The target was an SRPBCC domain-containing protein from Alphaproteobacteria, a member of a fold family known for a deep, largely nonpolar ligand cavity. Its residues are numbered sequentially along the chain shown, as are the binder's.

Target sequence: MTRRMQVDLSEPRDMVLVREFDAPRPLVWKCWSEPEHLAAWWGPDGMSNEVELDVRPGGVQVITMIAADGTRYPIRSVFLEVEVGRKLVGTLTVEDHPMEFHELFAAYAGGDSDGKMRLVMSVLFEDTEGGGTRVTVRQSFPAQSERDANMKMGAEQGWRESFVKLDRHLENLSA

The starting binder was a 70-residue minibinder made of three helices.

Starting design: MEDDEDEEAREAFERFLEKIRKEIKNGGDPEELMEMIFAFVREYPFPFWELFALIKLMAAIRRAMKRKKQ

In the modelled complex, helix 2, helix 3 and the loop between them faced the target, while helix 1 made no steady contact. The binder's F38 and V41, on helix 2, lay along a target helix, F38 against E103 and A107, V41 against L104 and Y108. In the loop, the backbones of Y44 and F46 hydrogen-bonded to the target's Y108 and K152 respectively. Helix 3 did most of the rest. F48 sat among P44, G154, Q157 and G158, with W49 beside it on Q157. L51 touched M153, F52 reached M47 and Y73, L54 met L104, and I55 lay over Y73, E100 and F101. Farther along, M58 contacted E100 and L104, and R62 formed salt bridges with E100 and E103. The structures and the shifts in binding described here all came from computation, not from the bench.

Trial 1 combined two substitutions, F46I and I55V. F46 packed against the target's Y108 and shared a backbone hydrogen bond with K152; I55 covered Y73, E100 and F101. Given F46I and I55V, the model would expect binding that is greatly improved, so both were carried forward. I46 now touched L104 and M153 as well as Y108, and its backbone bonded to Y108 while keeping the K152 link. V55 let go of E100 and picked up P98. A compact nonpolar side chain at 46 may simply have suited these nonpolar neighbors better than a broad ring, though the two changes were not separated.

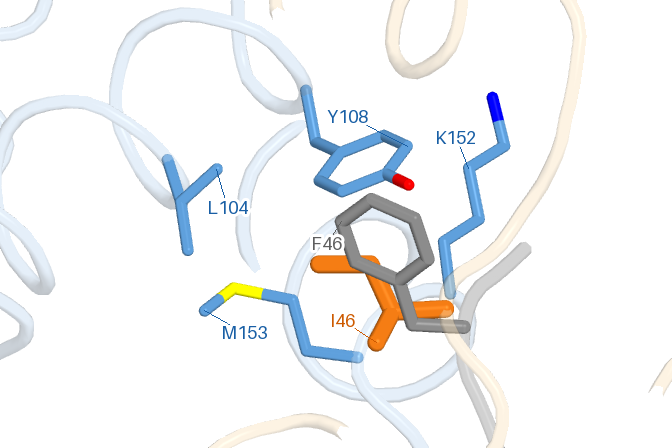
F46I in close-up, with the old side chain in gray, the new one in orange and the target's L104, Y108, K152 and M153 in blue. Here and below, any dashes link polar atoms that lie close in one sampled model; some don't hold up in repeat predictions, and the text doesn't count them.

Trial 2 paired V41A with F48L. V41 rested on the target's Y108, and F48 occupied the patch formed by P44, G154, Q157, G158 and E161. Binder with V41A and F48L: predicted to be a much weaker hit than the current lead, which therefore stood. A41 still reached Y108, and L48 kept P44, G154 and Q157 but lost G158 and E161. Alanine offers less nonpolar surface than valine, which may have contributed, but the surviving contacts do not account for so large a drop.

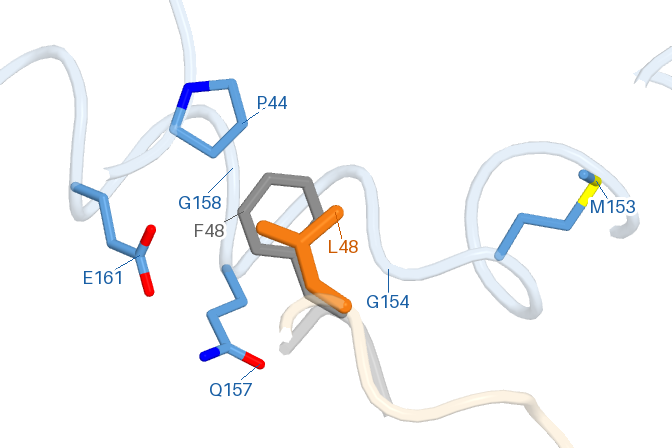
F48L in close-up, with the target's P44, M153, G154, Q157, G158 and E161.

Trial 3 brought F38W and L54I. F38 lay against the target's E103 and A107, and L54 against L104. For binding to the target, the pair was predicted to be harmful, and neither was kept. W38 held its old contacts and added L104, while I54 only grazed L104. The likelier weak point was therefore position 54, where isoleucine has leucine's size but a different shape; the trial could not prove it.

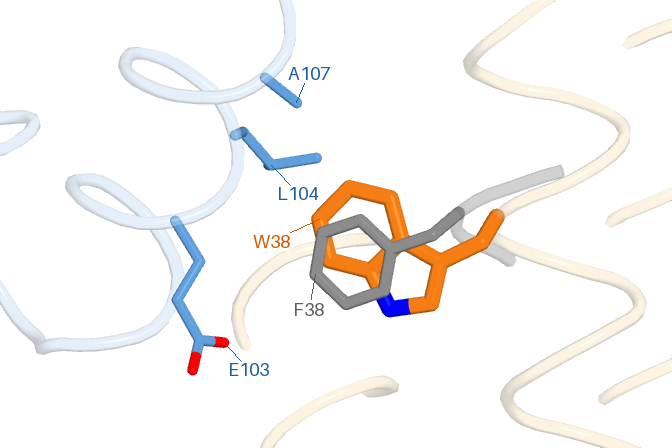
F38W in close-up, with the target's E103, L104 and A107.

Trial 4 made three substitutions: F38V, V41A and F52W. The old residues touched E103 and A107 (F38), Y108 (V41), and P44, M47, M65 and Y73 (F52). With all three in place, predicted binding fell sharply, and the current lead was retained. V38 lost E103 and only brushed A107. A41 stayed on Y108, and W52 exchanged P44 for F101, while neighboring V55 lost Y73 and P98. Two smaller side chains on helix 2 probably left less nonpolar surface against the target, and the tryptophan did not make up for it.

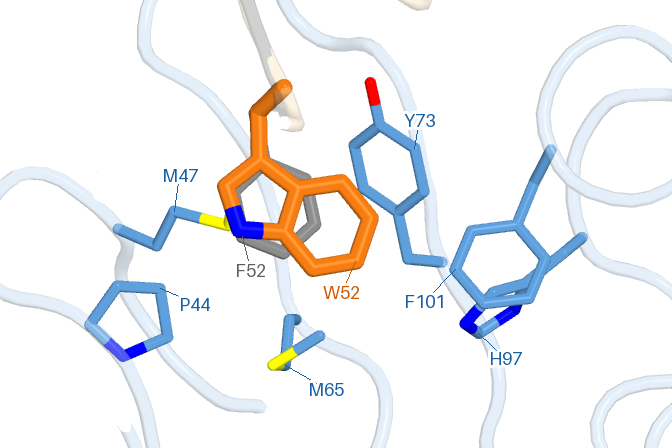
F52W in close-up, with the target's P44, M47, M65, Y73, H97 and F101.

Trial 5 tested L51I with R62L. L51 made light contact with the target's F101, L104 and M153; R62 lay over M99 and E100 and was salt-bridged to E100 and E103. Once the L51I and R62L variant was adopted, the binder was predicted to bind the target far more loosely, and it was set aside. The model could no longer place the binder with any certainty, so there were no new contacts to read. Leucine cannot carry the positive charge that had faced two glutamates, which is a plausible reason for the loss.

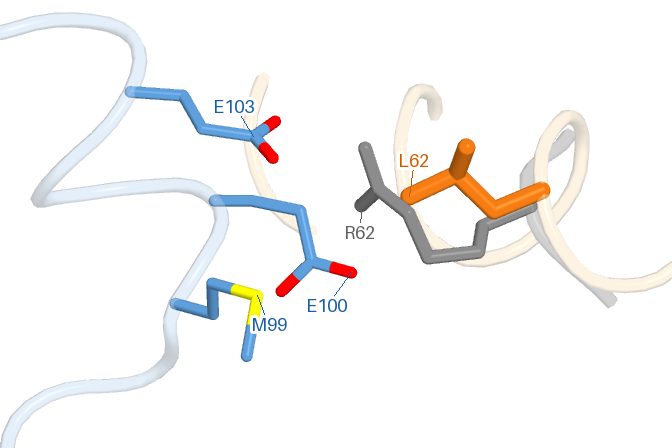
R62L in close-up, with the target's M99, E100 and E103.

Trial 6 returned to the same arginine with R62K, alongside E23Q on helix 1. E23 had no steady contact with the target, whereas R62 had its packing on M99 and E100 and its salt bridges to E100 and E103. Given E23Q and R62K, the model would expect binding that is essentially unaltered, and the lead stayed as it was. K62 gave up M99 but kept both salt bridges, and V55 regained E100. Preserving the positive charge probably explains why so little changed.

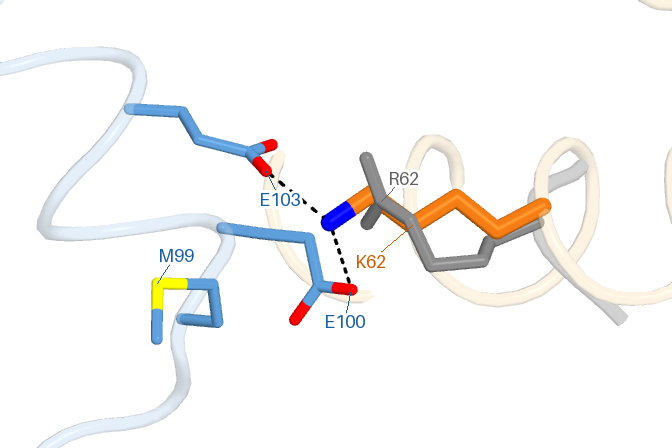
R62K in close-up, tried alongside E23Q, with the target's M99, E100 and E103.

Trial 7 combined F38M, I46L and A59V. F38 packed on E103 and A107; I46 covered L104, Y108 and M153, with backbone hydrogen bonds to Y108 and K152; A59 lightly touched E100. Binder with these three substitutions: a weaker predicted hit than the current lead, and none was adopted. M38 only skimmed its former partners. L46 kept its backbone bonds and Y108 but lost L104 and M153, although V59 sat more firmly on E100 and L51 gained F101. The thinner nonpolar contact at 38 and 46 is the likely cause, with no way to divide the blame.

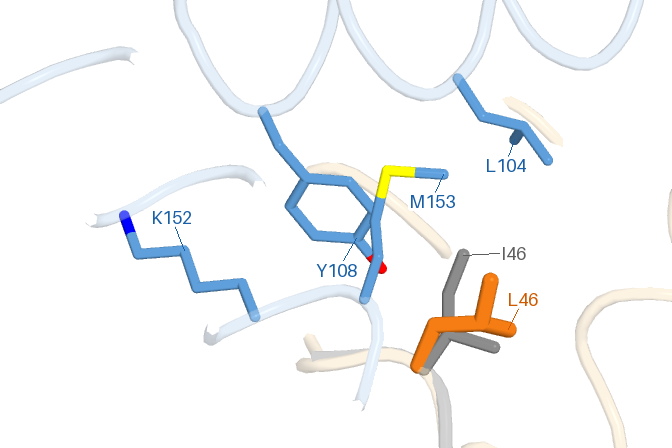
I46L in close-up, with the target's L104, Y108, K152 and M153.

Trial 8 placed F52L and L54F on helix 3. F52 contacted P44, M47, M65 and Y73, and L54 contacted L104. For binding to the target, this pair was predicted to be strongly harmful, so the lead did not change. L52 retained only M47 and Y73, and F54 still met L104. Nearby, M58 gained E103 and A59 gained E100, while F38 lost E103 and V55 lost Y73. Phenylalanine is bulkier than leucine and may have fitted poorly at 54, but the contacts do not settle which change mattered more.

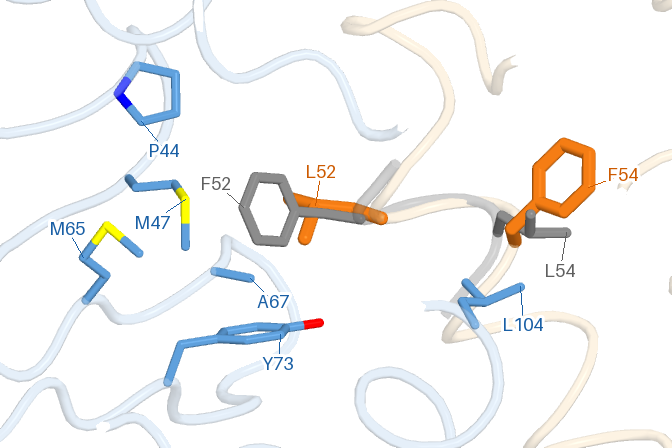
F52L and L54F in close-up, with the target's P44, M47, M65, A67, Y73 and L104.

Trial 9 introduced F38D, F48N and R62E. F38 touched E103 and A107, F48 sat among P44, G154, Q157, G158 and E161, and R62 was salt-bridged to E100 and E103. With these in place, predicted binding fell steeply, and all three were dropped. No trustworthy placement of the binder emerged, so the new contacts are unknown. D38 and E62 would each put negative charge near the target's glutamates, where repulsion is a reasonable suspicion.

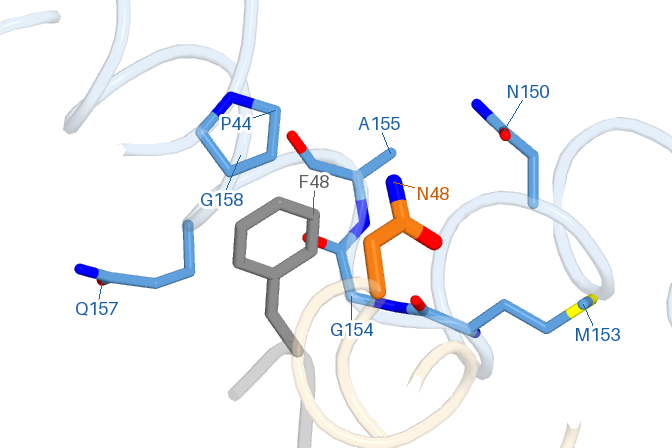
F48N in close-up, with the variant laid onto the earlier design's pose near the target's P44, N150, M153, G154, A155, Q157 and G158.

Trial 10 joined V41L to R62K. V41 packed on Y108, and R62 had the E100 and E103 salt bridges along with its packing on M99 and E100. Once the V41L and R62K variant was adopted, the binder was predicted to bind the target more tightly, and both substitutions were carried forward. L41 now reached L104 as well as Y108, though lightly, and K62 kept its salt bridges while losing M99. Since R62K had made little difference beside E23Q, the larger nonpolar side chain at 41 is the likelier source of the gain, though V41L was never tried alone.

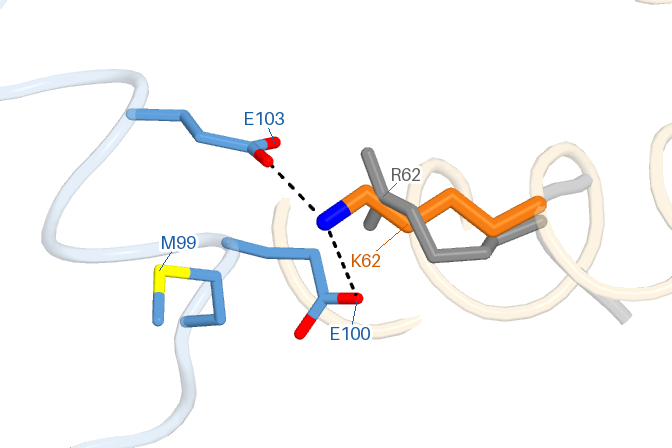
R62K in close-up, tried alongside V41L, with the target's M99, E100 and E103.

Trial 11 changed I46Y, K56Q and M58F. I46 packed on L104, Y108 and M153 and shared a backbone hydrogen bond with K152; K56 just reached D69; M58 lay on E100 and L104. Given these substitutions, the model would expect binding that is severely diminished, and the lead was left alone. The modelled pose became unreliable, so no replacement contacts can be described. Tyrosine is larger and more polar than isoleucine and may not have suited the mostly nonpolar site at 46, but the other two changes could have contributed.

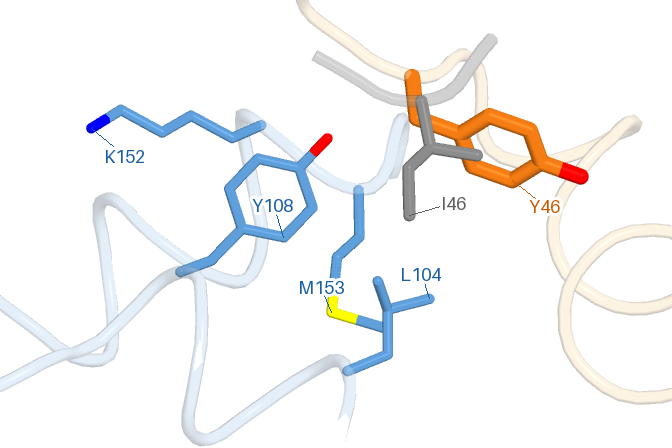
I46Y in close-up, with the target's L104, Y108, K152 and M153.

Trial 12 put together F40H, P47T and F48P. Neither F40 nor P47 had a steady target contact, while F48 packed on P44, G154, Q157 and G158. Binder with F40H, P47T and F48P: a stronger predicted hit than the current lead, so all three were carried forward. P48 kept everything but G158, T47 lightly touched M153 and G154, and H40 still touched nothing. Around them, L41 settled onto L104, L51 gained F101, and the backbone of I46 added a hydrogen bond with that of G154. Against this, I46 lost L104, W49 lost Q157 and V55 lost Y73. With contacts moving both ways, the source of the gain is unclear.

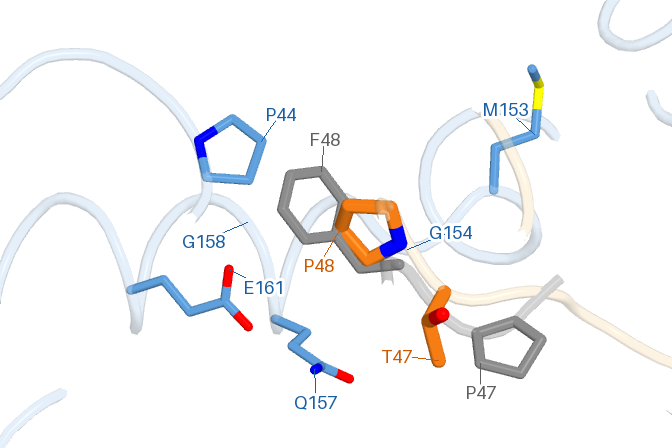
F48P and P47T in close-up, with the target's P44, M153, G154, Q157, G158 and E161.

Trial 13 substituted V55N and K56I. V55 packed on P98 and E100, and K56 made slight contact with D69. For binding to the target, the two together were predicted to be very harmful, and the lead held. The binder's placement was again too uncertain to give contacts. Asparagine is polar where valine had met P98, and isoleucine lacks the positive charge that lysine held near D69; either could have hurt.

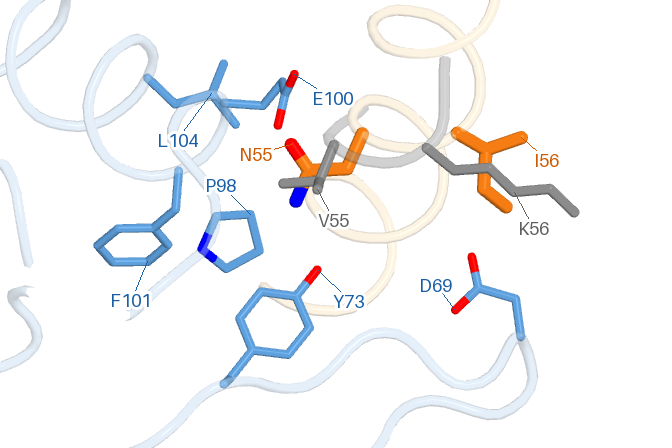
V55N and K56I in close-up, with the variant laid onto the earlier design's pose near the target's D69, Y73, P98, E100, F101 and L104.

Trial 14 coupled A39D with F52V. A39 had no steady contact, and F52 packed on P44, M47 and Y73. With A39D and F52V in place, predicted binding stayed about level, and neither was taken up. D39 remained clear of the target, while V52 only grazed A67 and Y73, and L51 lost L104. The thinner contacts would suggest a loss, so they do not explain the level result.

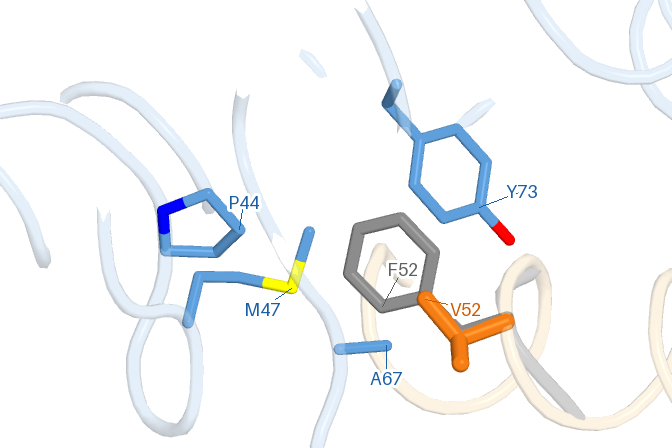
F52V in close-up, with the target's P44, M47, A67 and Y73.

Trial 15 moved to helix 1 with A9F and R15K, at two positions without steady target contact. Once this variant was adopted, the binder was predicted to bind the target about as before, and the lead was unchanged. Neither F9 nor K15 reached the target, which fits the lack of effect.

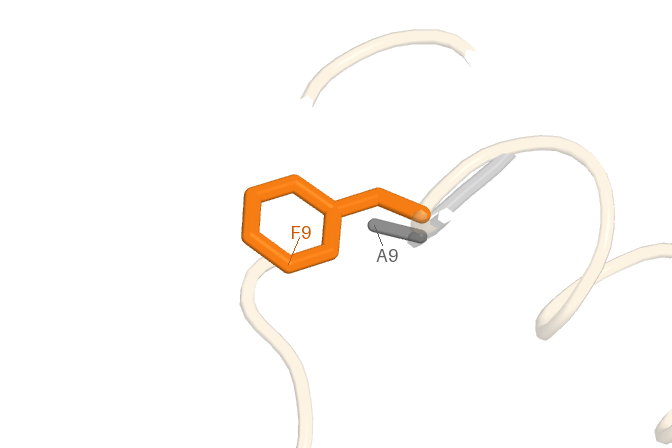
A9F in close-up, where no target residue lies close enough to be drawn.

Trial 16 took W49Y, F52K and M58K. W49 no longer had a steady contact; F52 packed on P44, M47 and Y73, and M58 on E100, E103 and L104. Given these substitutions, the model would expect binding that is drastically diminished, and they were discarded. It gave no dependable pose. Charged lysines are poor replacements for nonpolar side chains in packed contacts, a likely reason even with E100 and E103 close to position 58.

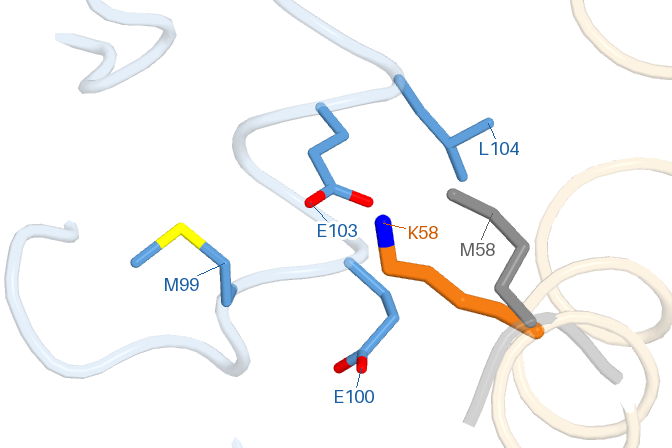
M58K in close-up, with the variant laid onto the earlier design's pose near the target's M99, E100, E103 and L104.

Trial 17 replaced two leucines, L41Q and L54D. L41 touched L104 and Y108, and L54 touched L104. Binder with L41Q and L54D: a far weaker predicted hit than the current lead, which was kept. The pose could not be modelled reliably. Putting a polar and a charged side chain where leucines had met the target's L104 probably cost nonpolar packing.

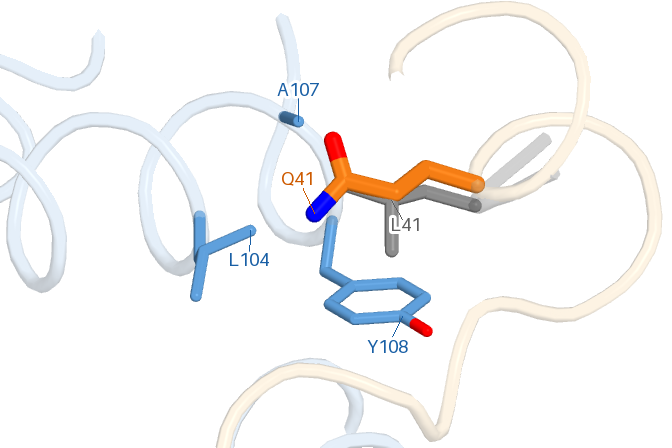
L41Q in close-up, with the variant laid onto the earlier design's pose near the target's L104, A107 and Y108.

The best design overall was therefore the one from trial 12, predicted to bind far better than the start. It carried F40H, V41L, F46I, P47T, F48P, I55V and R62K.

Final design: MEDDEDEEAREAFERFLEKIRKEIKNGGDPEELMEMIFAHLREYPITPWELFALVKLMAAIKRAMKRKKQ

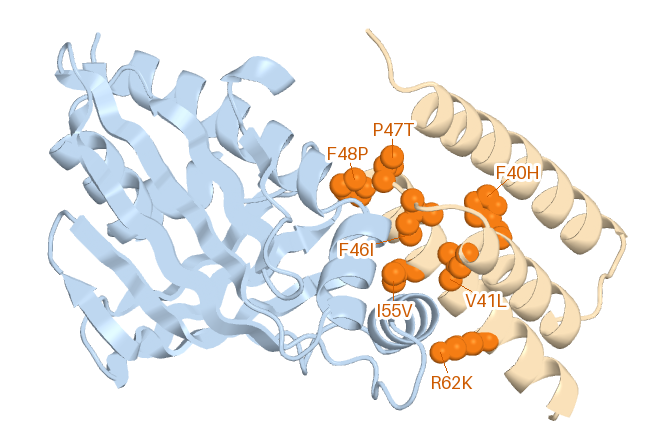
The whole final complex, with the target in pale blue, the binder in pale orange and the side chains that differ from the start as orange spheres.

Taken together, the predictions favor a binder that lays nonpolar side chains along the target's L104 and Y108 and sets a positive charge against E100 and E103. At 41, leucine looked best, and variants with alanine or glutamine lost. Leucine also seemed to belong at 54, since isoleucine, phenylalanine and aspartate all appeared in losing variants. Phenylalanine at 38 was never bettered by tryptophan, valine, methionine or aspartate. In the loop, isoleucine was favored at 46 over phenylalanine, leucine and tyrosine, with its backbone bonded to K152.

Position 62 needs a positive charge: lysine served about as well as arginine, whereas the variants with leucine or glutamate failed. Methionine at 58 and valine at 55 are worth keeping, since polar or charged replacements came with heavy losses. Position 52 was more forgiving, as valine appeared tolerable but lysine did not. Proline at 48 came with a gain, though its own share is unknown. What to avoid is polar or negatively charged side chains at these contact points, and extra bulk at 46 or 54. Most substitutions were tested in groups, so these remain preferences to test one at a time, not rules.